Interviewer: The target is the RNA-binding protein KhpA from Bacillaceae: MLKELVVTIARSLVDHPDDVDVQEEEVDGMTVFTLSVHEEDIGKVIGKSGRVANAIRNVLTAANRNQGKVRLNIAD

The starting antibody Fv, numbered sequentially along each chain, is: VH: EVQLVESGGGLVQPGGSLRLSCAASGFDINKSRINWVRQAPGKGLEWVSWIYGETDLIYYADSVKGRFTISRDNAKNSLSLQMNSLRDEDTAVYYCARLRYLKRSGLLDVWGQGTTVTVSS VL: DIQMTQSPSSVSASVGDRVTITCRASQGIIKFLAWYQQKPGKAPKFLIYAASNLGSGVPSRFSGSGSGTDFTLTISSLQPEDFATYYCLQTFDETFTFGGGTKVEIK

The predicted pose of the binder on its target:
Amino acid sequence: MLKELVVTIARSLVDHPDDVDVQEEEVDGMTVFTLSVHEEDIGKVIGKSGRVANAIRNVLTAANRNQGKVRLNIAD
Amino acid sequence: EVQLVESGGGLVQPGGSLRLSCAASGFDINKSRINWVRQAPGKGLEWVSWIYGETDLIYYADSVKGRFTISRDNAKNSLSLQMNSLRDEDTAVYYCARLRYLKRSGLLDVWGQGTTVTVSS
Amino acid sequence: DIQMTQSPSSVSASVGDRVTITCRASQGIIKFLAWYQQKPGKAPKFLIYAASNLGSGVPSRFSGSGSGTDFTLTISSLQPEDFATYYCLQTFDETFTFGGGTKVEIK
Repeated sequence: MLKELVVTIARSLVDHPDDVDVQEEEVDGMTVFTLSVHEEDIGKVIGKSGRVANAIRNVLTAANRNQGKVRLNIAD
Repeated sequence: EVQLVESGGGLVQPGGSLRLSCAASGFDINKSRINWVRQAPGKGLEWVSWIYGETDLIYYADSVKGRFTISRDNAKNSLSLQMNSLRDEDTAVYYCARLRYLKRSGLLDVWGQGTTVTVSS
Repeated sequence: DIQMTQSPSSVSASVGDRVTITCRASQGIIKFLAWYQQKPGKAPKFLIYAASNLGSGVPSRFSGSGSGTDFTLTISSLQPEDFATYYCLQTFDETFTFGGGTKVEIK
């Protein structure tokens, strides 16, 4: 499942893996993941100029095999 | 006592430039998404841009892309909005505002008082 | 960009009236919607976040509802301090969008 993939990646990036939370919702054929992390870890999942967040999005798009749109929101 | 204060507003001619500042007290400005929001006279609110300073992640509204640049100020705990190629439609009160996420939704919870930019011949 | 269509643009009401304001998003935004109140010459203040959650200190006469594309702010019994302009804001995208605003006036 793509949700477990987001959780696994996020837990590997952060200093507080037990605070990682991912919610999955579907909106008009789009799957939306909302990632929450410890406030000290937000920068680690975003990365410089958003590079880490975009890498996660690219992995999700590839893993979804073009079966619809996928979105990742990072909540502070 | 969390606070944001804008400064740098003024009168400028079309095509001119102006630099606004947003200073924070009571929190680290670079650990929040800080937004610029403007309001033209007699008009509604328009979102302009935000920055998450710790990572330099920045987004702009299409109406200002290529003309406005957010950056971290060398002064402690502040941000700047450099506005170039100003147009009449850029006339507005400019606010900076802090974004928080609560229940996974964004909320602009702290606002400055605003600084006025007037672009006219 | 996600468009937010807010209606009505203005409403005239008396103290004690029930006032309903709507925002419609051009695409689904789940509950990534907040409501703000603004009085003349002042910065906006938040009222509602995540479509339906009251901000701290916001009177219980304010309520929000909706999900997806259609959202509503309701003032159950209008008070004198509620005459103001109200805005919705979507934060679903990385680029945010306000609704056009609704001015609530004395009649």

Designer: Every structure and every change in binding here comes from prediction, not measurement.

Interviewer: What happens with heavy-chain D56N plus light-chain F92W?

Designer: Predicted affinity decreases against the starting design, our initial reference. Heavy-chain D56 forms a salt bridge with target K48, which a neutral amide cannot keep, and the larger ring may fit poorly where light-chain F92 meets target V32 and R71. The mutant has no reliable pose, so either could be responsible.

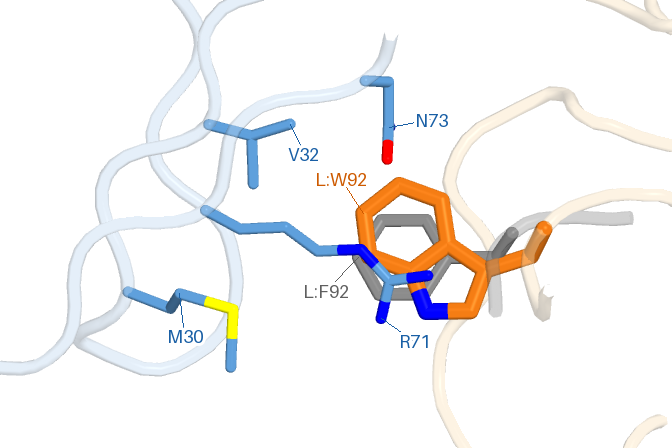
Light-chain F92W is shown near target V32 and R71, with the old side chain gray, the new one orange and target residues blue. Only one of the repeated predictions is pictured each time, with dashes for its possible hydrogen bonds; the text goes by what most predictions agree on, which may be fewer bonds.

Interviewer: And light-chain F92Q with E94Y?

Designer: Predicted binding is much weaker. In the reference, light-chain E94 pairs with target R57 and R71. The new contacts are uncertain, but removing that negative charge along with the aromatic ring at light-chain 92 plausibly leaves this basic patch without good partners.

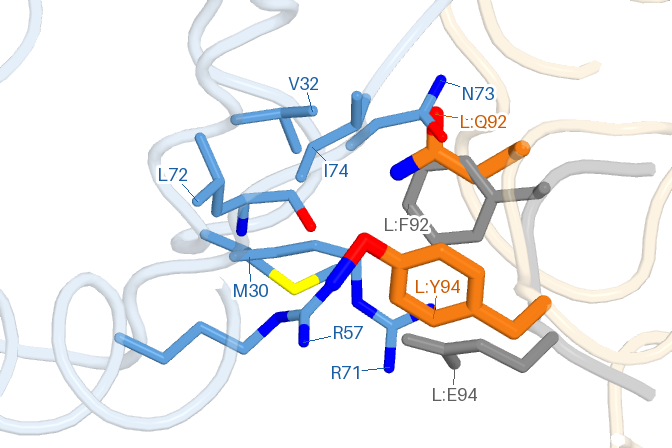
Light-chain F92Q and E94Y are shown with target V32, R57 and R71.

Interviewer: What about heavy-chain L57T with light-chain F32I?

Designer: This is expected to be a far weaker binder. Heavy-chain L57 rests on target I46 and G50, while light-chain F32 only grazes target T34 and N73. Both replacements are smaller and may lose packing, though no dependable pose confirms it.

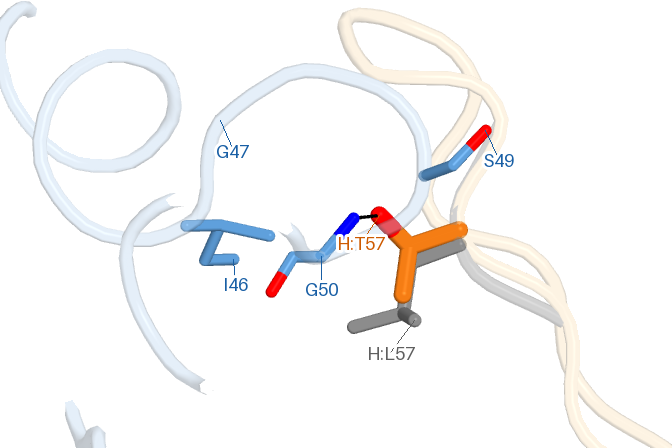
Heavy-chain L57T is shown beside target I46 and G50.

Interviewer: How does light-chain I30Y fare alone?

Designer: Predicted affinity decreases sharply. Light-chain I30 sits against target E25, V27 and V32 on the strands. The mutant cannot be placed confidently, but I suspect that a long aromatic side chain is too bulky there.

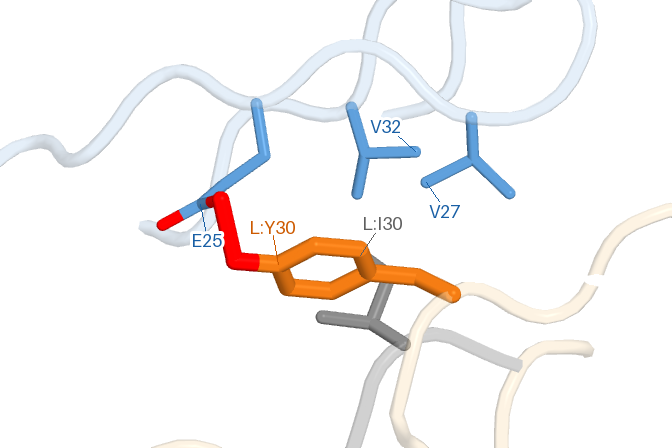
Light-chain I30Y is shown with target E25, V27 and V32.

Interviewer: And heavy-chain E54L?

Designer: It is predicted to be harmful. Heavy-chain E54 only brushes target G43, and the mutant's pose is uncertain, so the contacts do not explain the loss.

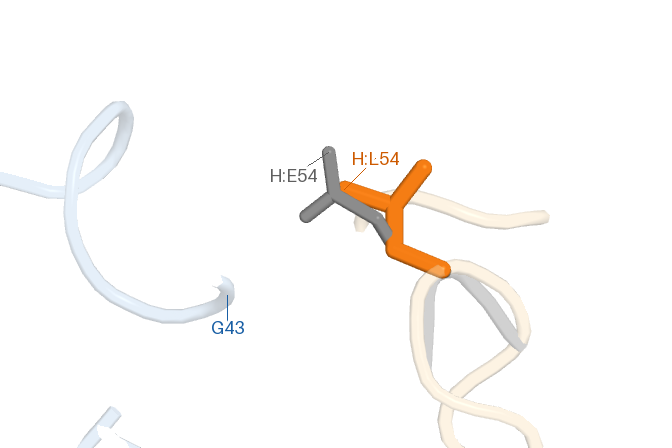
Heavy-chain E54L is shown near target G43.

Interviewer: What does heavy-chain G53A do?

Designer: Predicted affinity is about unchanged. Neither residue touches the target steadily. Heavy-chain L57 loses its contact with target G50, apparently at little cost, and the reference stays as it is.

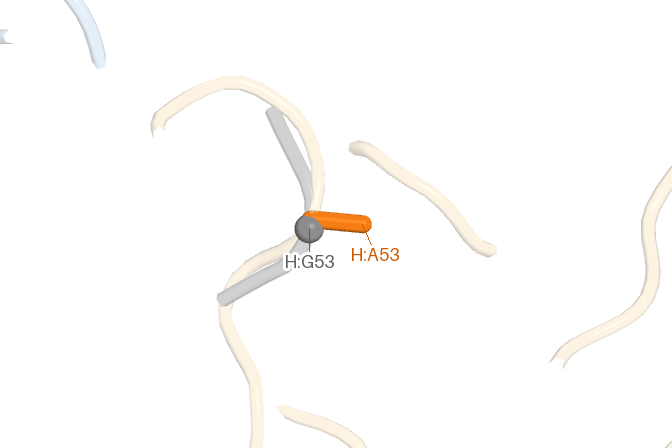
Heavy-chain G53A is shown with no target residue close enough to draw.

Interviewer: What about heavy-chain R104S with light-chain F92V?

Designer: Predicted affinity is far lower. Heavy-chain R104 makes a salt bridge with target D21 and lies against Q23 and T34. Serine lacks its charge and reach, while valine offers target V32 and R71 less surface than light-chain F92 does. Both losses may matter, but the new arrangement is unclear.

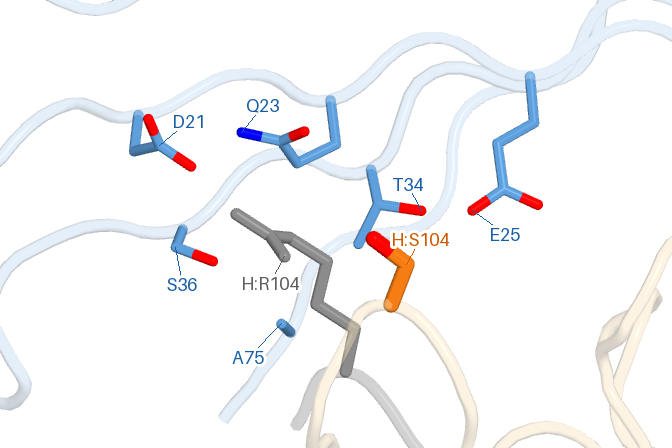
Heavy-chain R104S is shown with target D21, Q23 and T34.

Interviewer: And heavy-chain T55V with L57Y?

Designer: Predicted affinity increases, and this mutant becomes the reference. Heavy-chain V55 keeps the threonine's packing against target G43, I46 and G47 and its backbone hydrogen bond with S49, and also touches target K48. Heavy-chain Y57 still covers target I46 and G50 but adds a hydrogen bond to target R57. Nonpolar packing with an extra polar contact seems to outweigh a lost salt bridge between light-chain D93 and target R71.

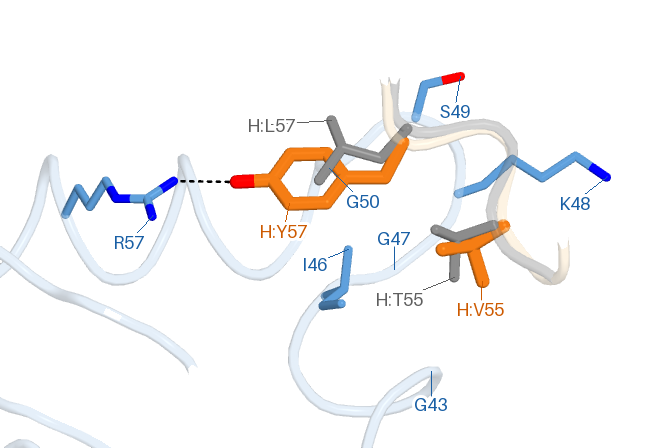
Heavy-chain T55V and L57Y are shown with target G43, I46, S49 and R57.

Interviewer: How about heavy-chain Y59L with light-chain I30R?

Designer: The pair is predicted to be very harmful. Heavy-chain Y59 has no stable target contact, whereas light-chain R30 would bring a long, charged side chain to target V27 and V32. That looks unfavorable despite target E25 nearby, but the pose is unresolved and either substitution could contribute.

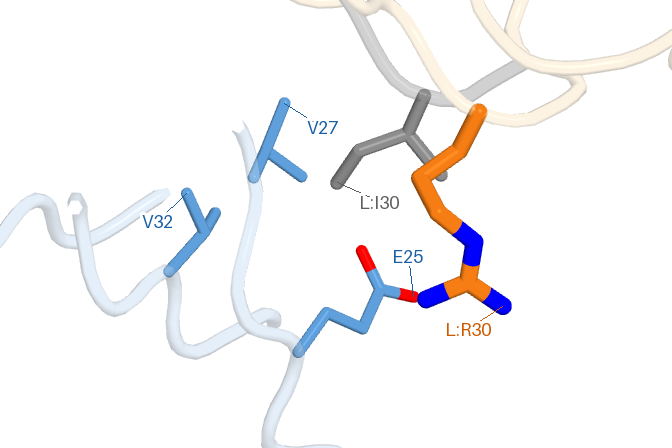
Light-chain I30R is shown beside target E25, V27 and V32.

Interviewer: What comes of light-chain G28Y with F92R?

Designer: Predicted binding is weaker. Light-chain 28 trades a backbone hydrogen bond to target D28 for packing against it. Light-chain 92 gives up packing with target M30, V32 and R71 and puts a positive charge beside that arginine. Those changes probably outweigh light-chain F32 meeting target V32 and light-chain D93 regaining its salt bridge.

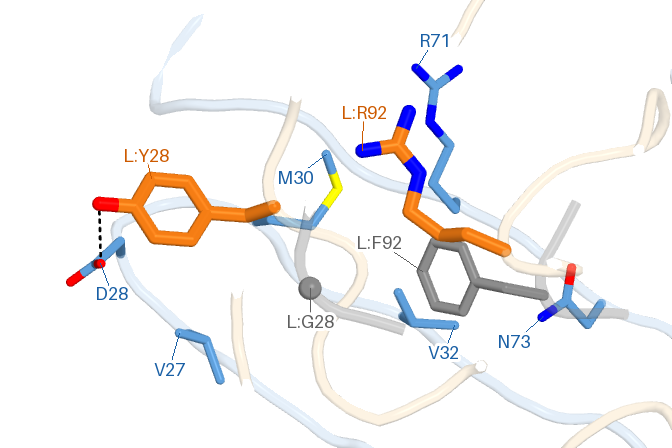
Light-chain F92R and G28Y are shown with target D28, V32 and R71.

Interviewer: And heavy-chain Y52R with light-chain I30L?

Designer: Predicted affinity is higher, so both enter the reference. Heavy-chain Y52 lies against target I42 and I46; the arginine keeps the I42 contact and forms a salt bridge with target D76. Light-chain L30 touches the same residues as the isoleucine. Elsewhere, heavy-chain E54 gains a hydrogen bond to the target G43 backbone, heavy-chain Y101 gains packing against target D76, and light-chain D93 pairs with target R71 again. The added charge pairing is a plausible cause, though the substitutions come together.

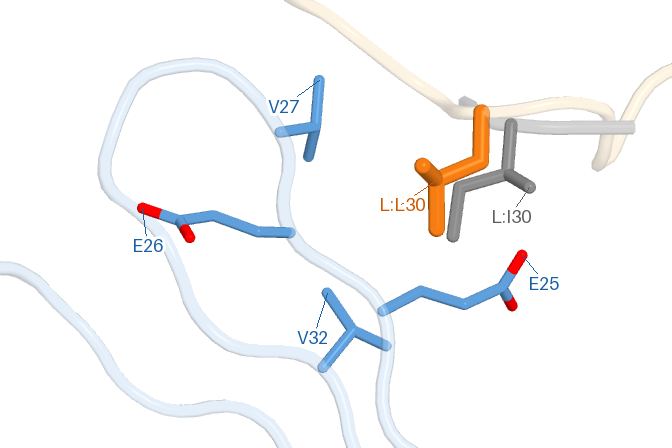
Light-chain I30L is shown with target E25, V27 and V32.

Interviewer: What about heavy-chain Y101F with light-chain L30I?

Designer: They are predicted to be harmless, with no clear gain, so the reference holds. Heavy-chain 101 still contacts target A75 and D76, suggesting that its hydroxyl is dispensable, and light-chain 30 keeps its partners. This hints that heavy-chain R52 matters more in the preceding pair.

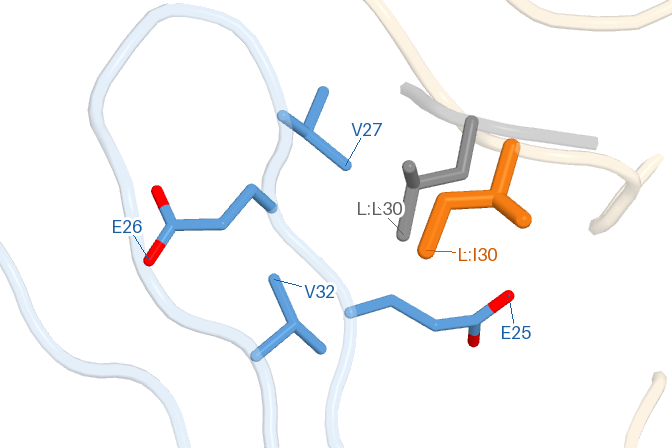
Light-chain L30I is shown against target E25, V27 and V32.

Interviewer: How does heavy-chain S32Y do?

Designer: It is expected to be a stronger binder and becomes the reference. Neither residue has a lasting target contact, but neighboring heavy-chain R33 gains packing against target D76. The tyrosine may help indirectly by positioning its loop.

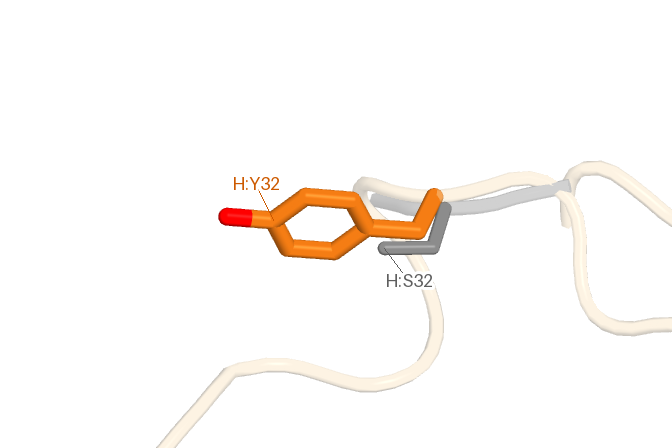
Heavy-chain S32Y is shown with no target residue within drawing distance.

Interviewer: And heavy-chain Y57D?

Designer: Predicted affinity decreases greatly. The ring that covers target I46 and G50 and donates its hydroxyl to the interface is gone, and no trustworthy pose emerges. Aspartate could in principle pair with target R57, but is probably too short and too polar for this site.

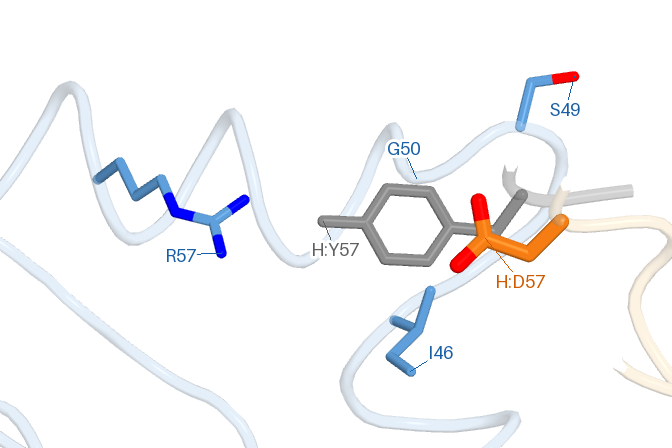
Heavy-chain Y57D is shown with target I46, G50 and R57.

Interviewer: What about heavy-chain V55K with light-chain I29T?

Designer: Predicted binding is far weaker. Heavy-chain V55 fits against target G43, I46 and G47, where lysine could crowd the surface or repel nearby target K48. Light-chain I29 hardly reaches target V27 but may support its own loop. Neither effect is isolated, and the mutant's placement is uncertain.

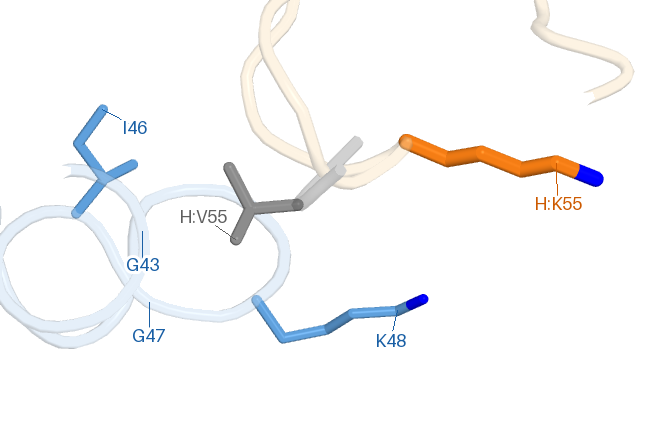
Heavy-chain V55K is laid onto the reference pose near target G43, I46, G47 and K48.

Interviewer: And heavy-chain R33S with light-chain F92P?

Designer: Predicted affinity is much lower. Heavy-chain R33 hydrogen-bonds to the target I74 backbone and pairs with target D76, a combination serine cannot supply. Proline removes the aromatic ring lying on target V27, V32 and R71 and may distort the loop. Without a credible pose, these remain inferences.

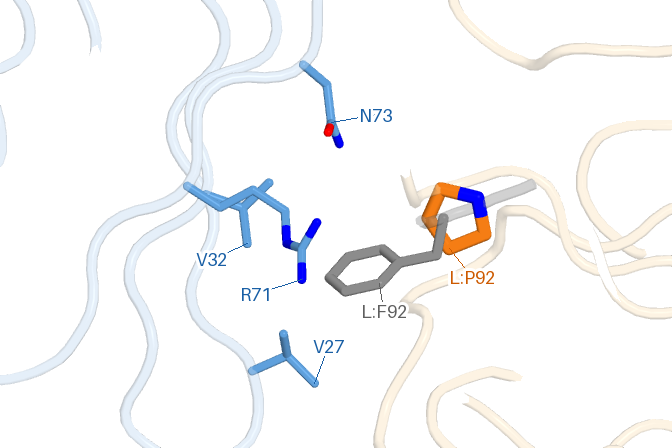
Light-chain F92P is laid onto the reference pose near target V27, V32 and R71.

Interviewer: What does heavy-chain Y57L do?

Designer: Predicted binding is weaker, so the tyrosine stays. Leucine only skims target I46, S49 and G50 and cannot hydrogen-bond to target R57, and light-chain E94 loses its salt bridge with target R71. This reversal supports a contribution from heavy-chain Y57 itself.

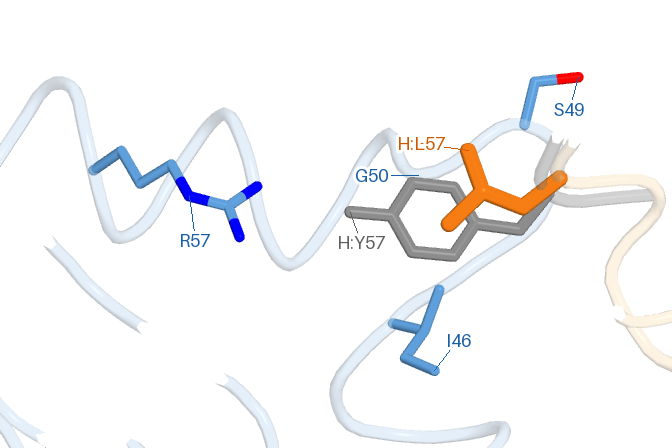
Heavy-chain Y57L is shown with target I46, S49, G50 and R57.

Interviewer: Which design is best overall?

Designer: It carries heavy-chain S32Y, Y52R, T55V and L57Y with light-chain I30L. Its predicted affinity is far higher than the starting design's, and its modelled interface is moderately confident.

Its sequence is: VH: EVQLVESGGGLVQPGGSLRLSCAASGFDINKYRINWVRQAPGKGLEWVSWIRGEVDYIYYADSVKGRFTISRDNAKNSLSLQMNSLRDEDTAVYYCARLRYLKRSGLLDVWGQGTTVTVSS VL: DIQMTQSPSSVSASVGDRVTITCRASQGILKFLAWYQQKPGKAPKFLIYAASNLGSGVPSRFSGSGSGTDFTLTISSLQPEDFATYYCLQTFDETFTFGGGTKVEIK

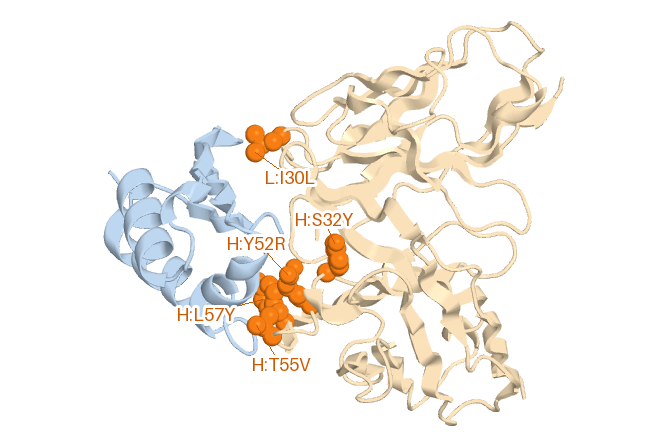
The final complex is shown with the target pale blue, the binder pale orange and the substituted side chains as orange spheres.

Interviewer: What does this target want from a binder?

Designer: The predictions favor matched charges around close nonpolar packing. Heavy-chain R33 and R52 meet target D76, heavy-chain R104 meets target D21, and acidic light-chain D93 and E94 face the target's R57 and R71 patch. Around target I46, they favor compact heavy-chain V55 and heavy-chain Y57, whose hydroxyl can reach target R57, with heavy-chain E54 retained and Y32 perhaps helping indirectly. The strands suit leucine or isoleucine at light-chain 30 and phenylalanine at light-chain 92, while heavy-chain 101 accepts tyrosine or phenylalanine.

They disfavor tyrosine at light-chain 30, leucine at heavy-chain 54, and aspartate or leucine at heavy-chain 57. On evidence from paired substitutions only, they also argue against removing salt-bridging side chains, replacing light-chain F92, or adding positive charge at heavy-chain 55 or light-chain 30.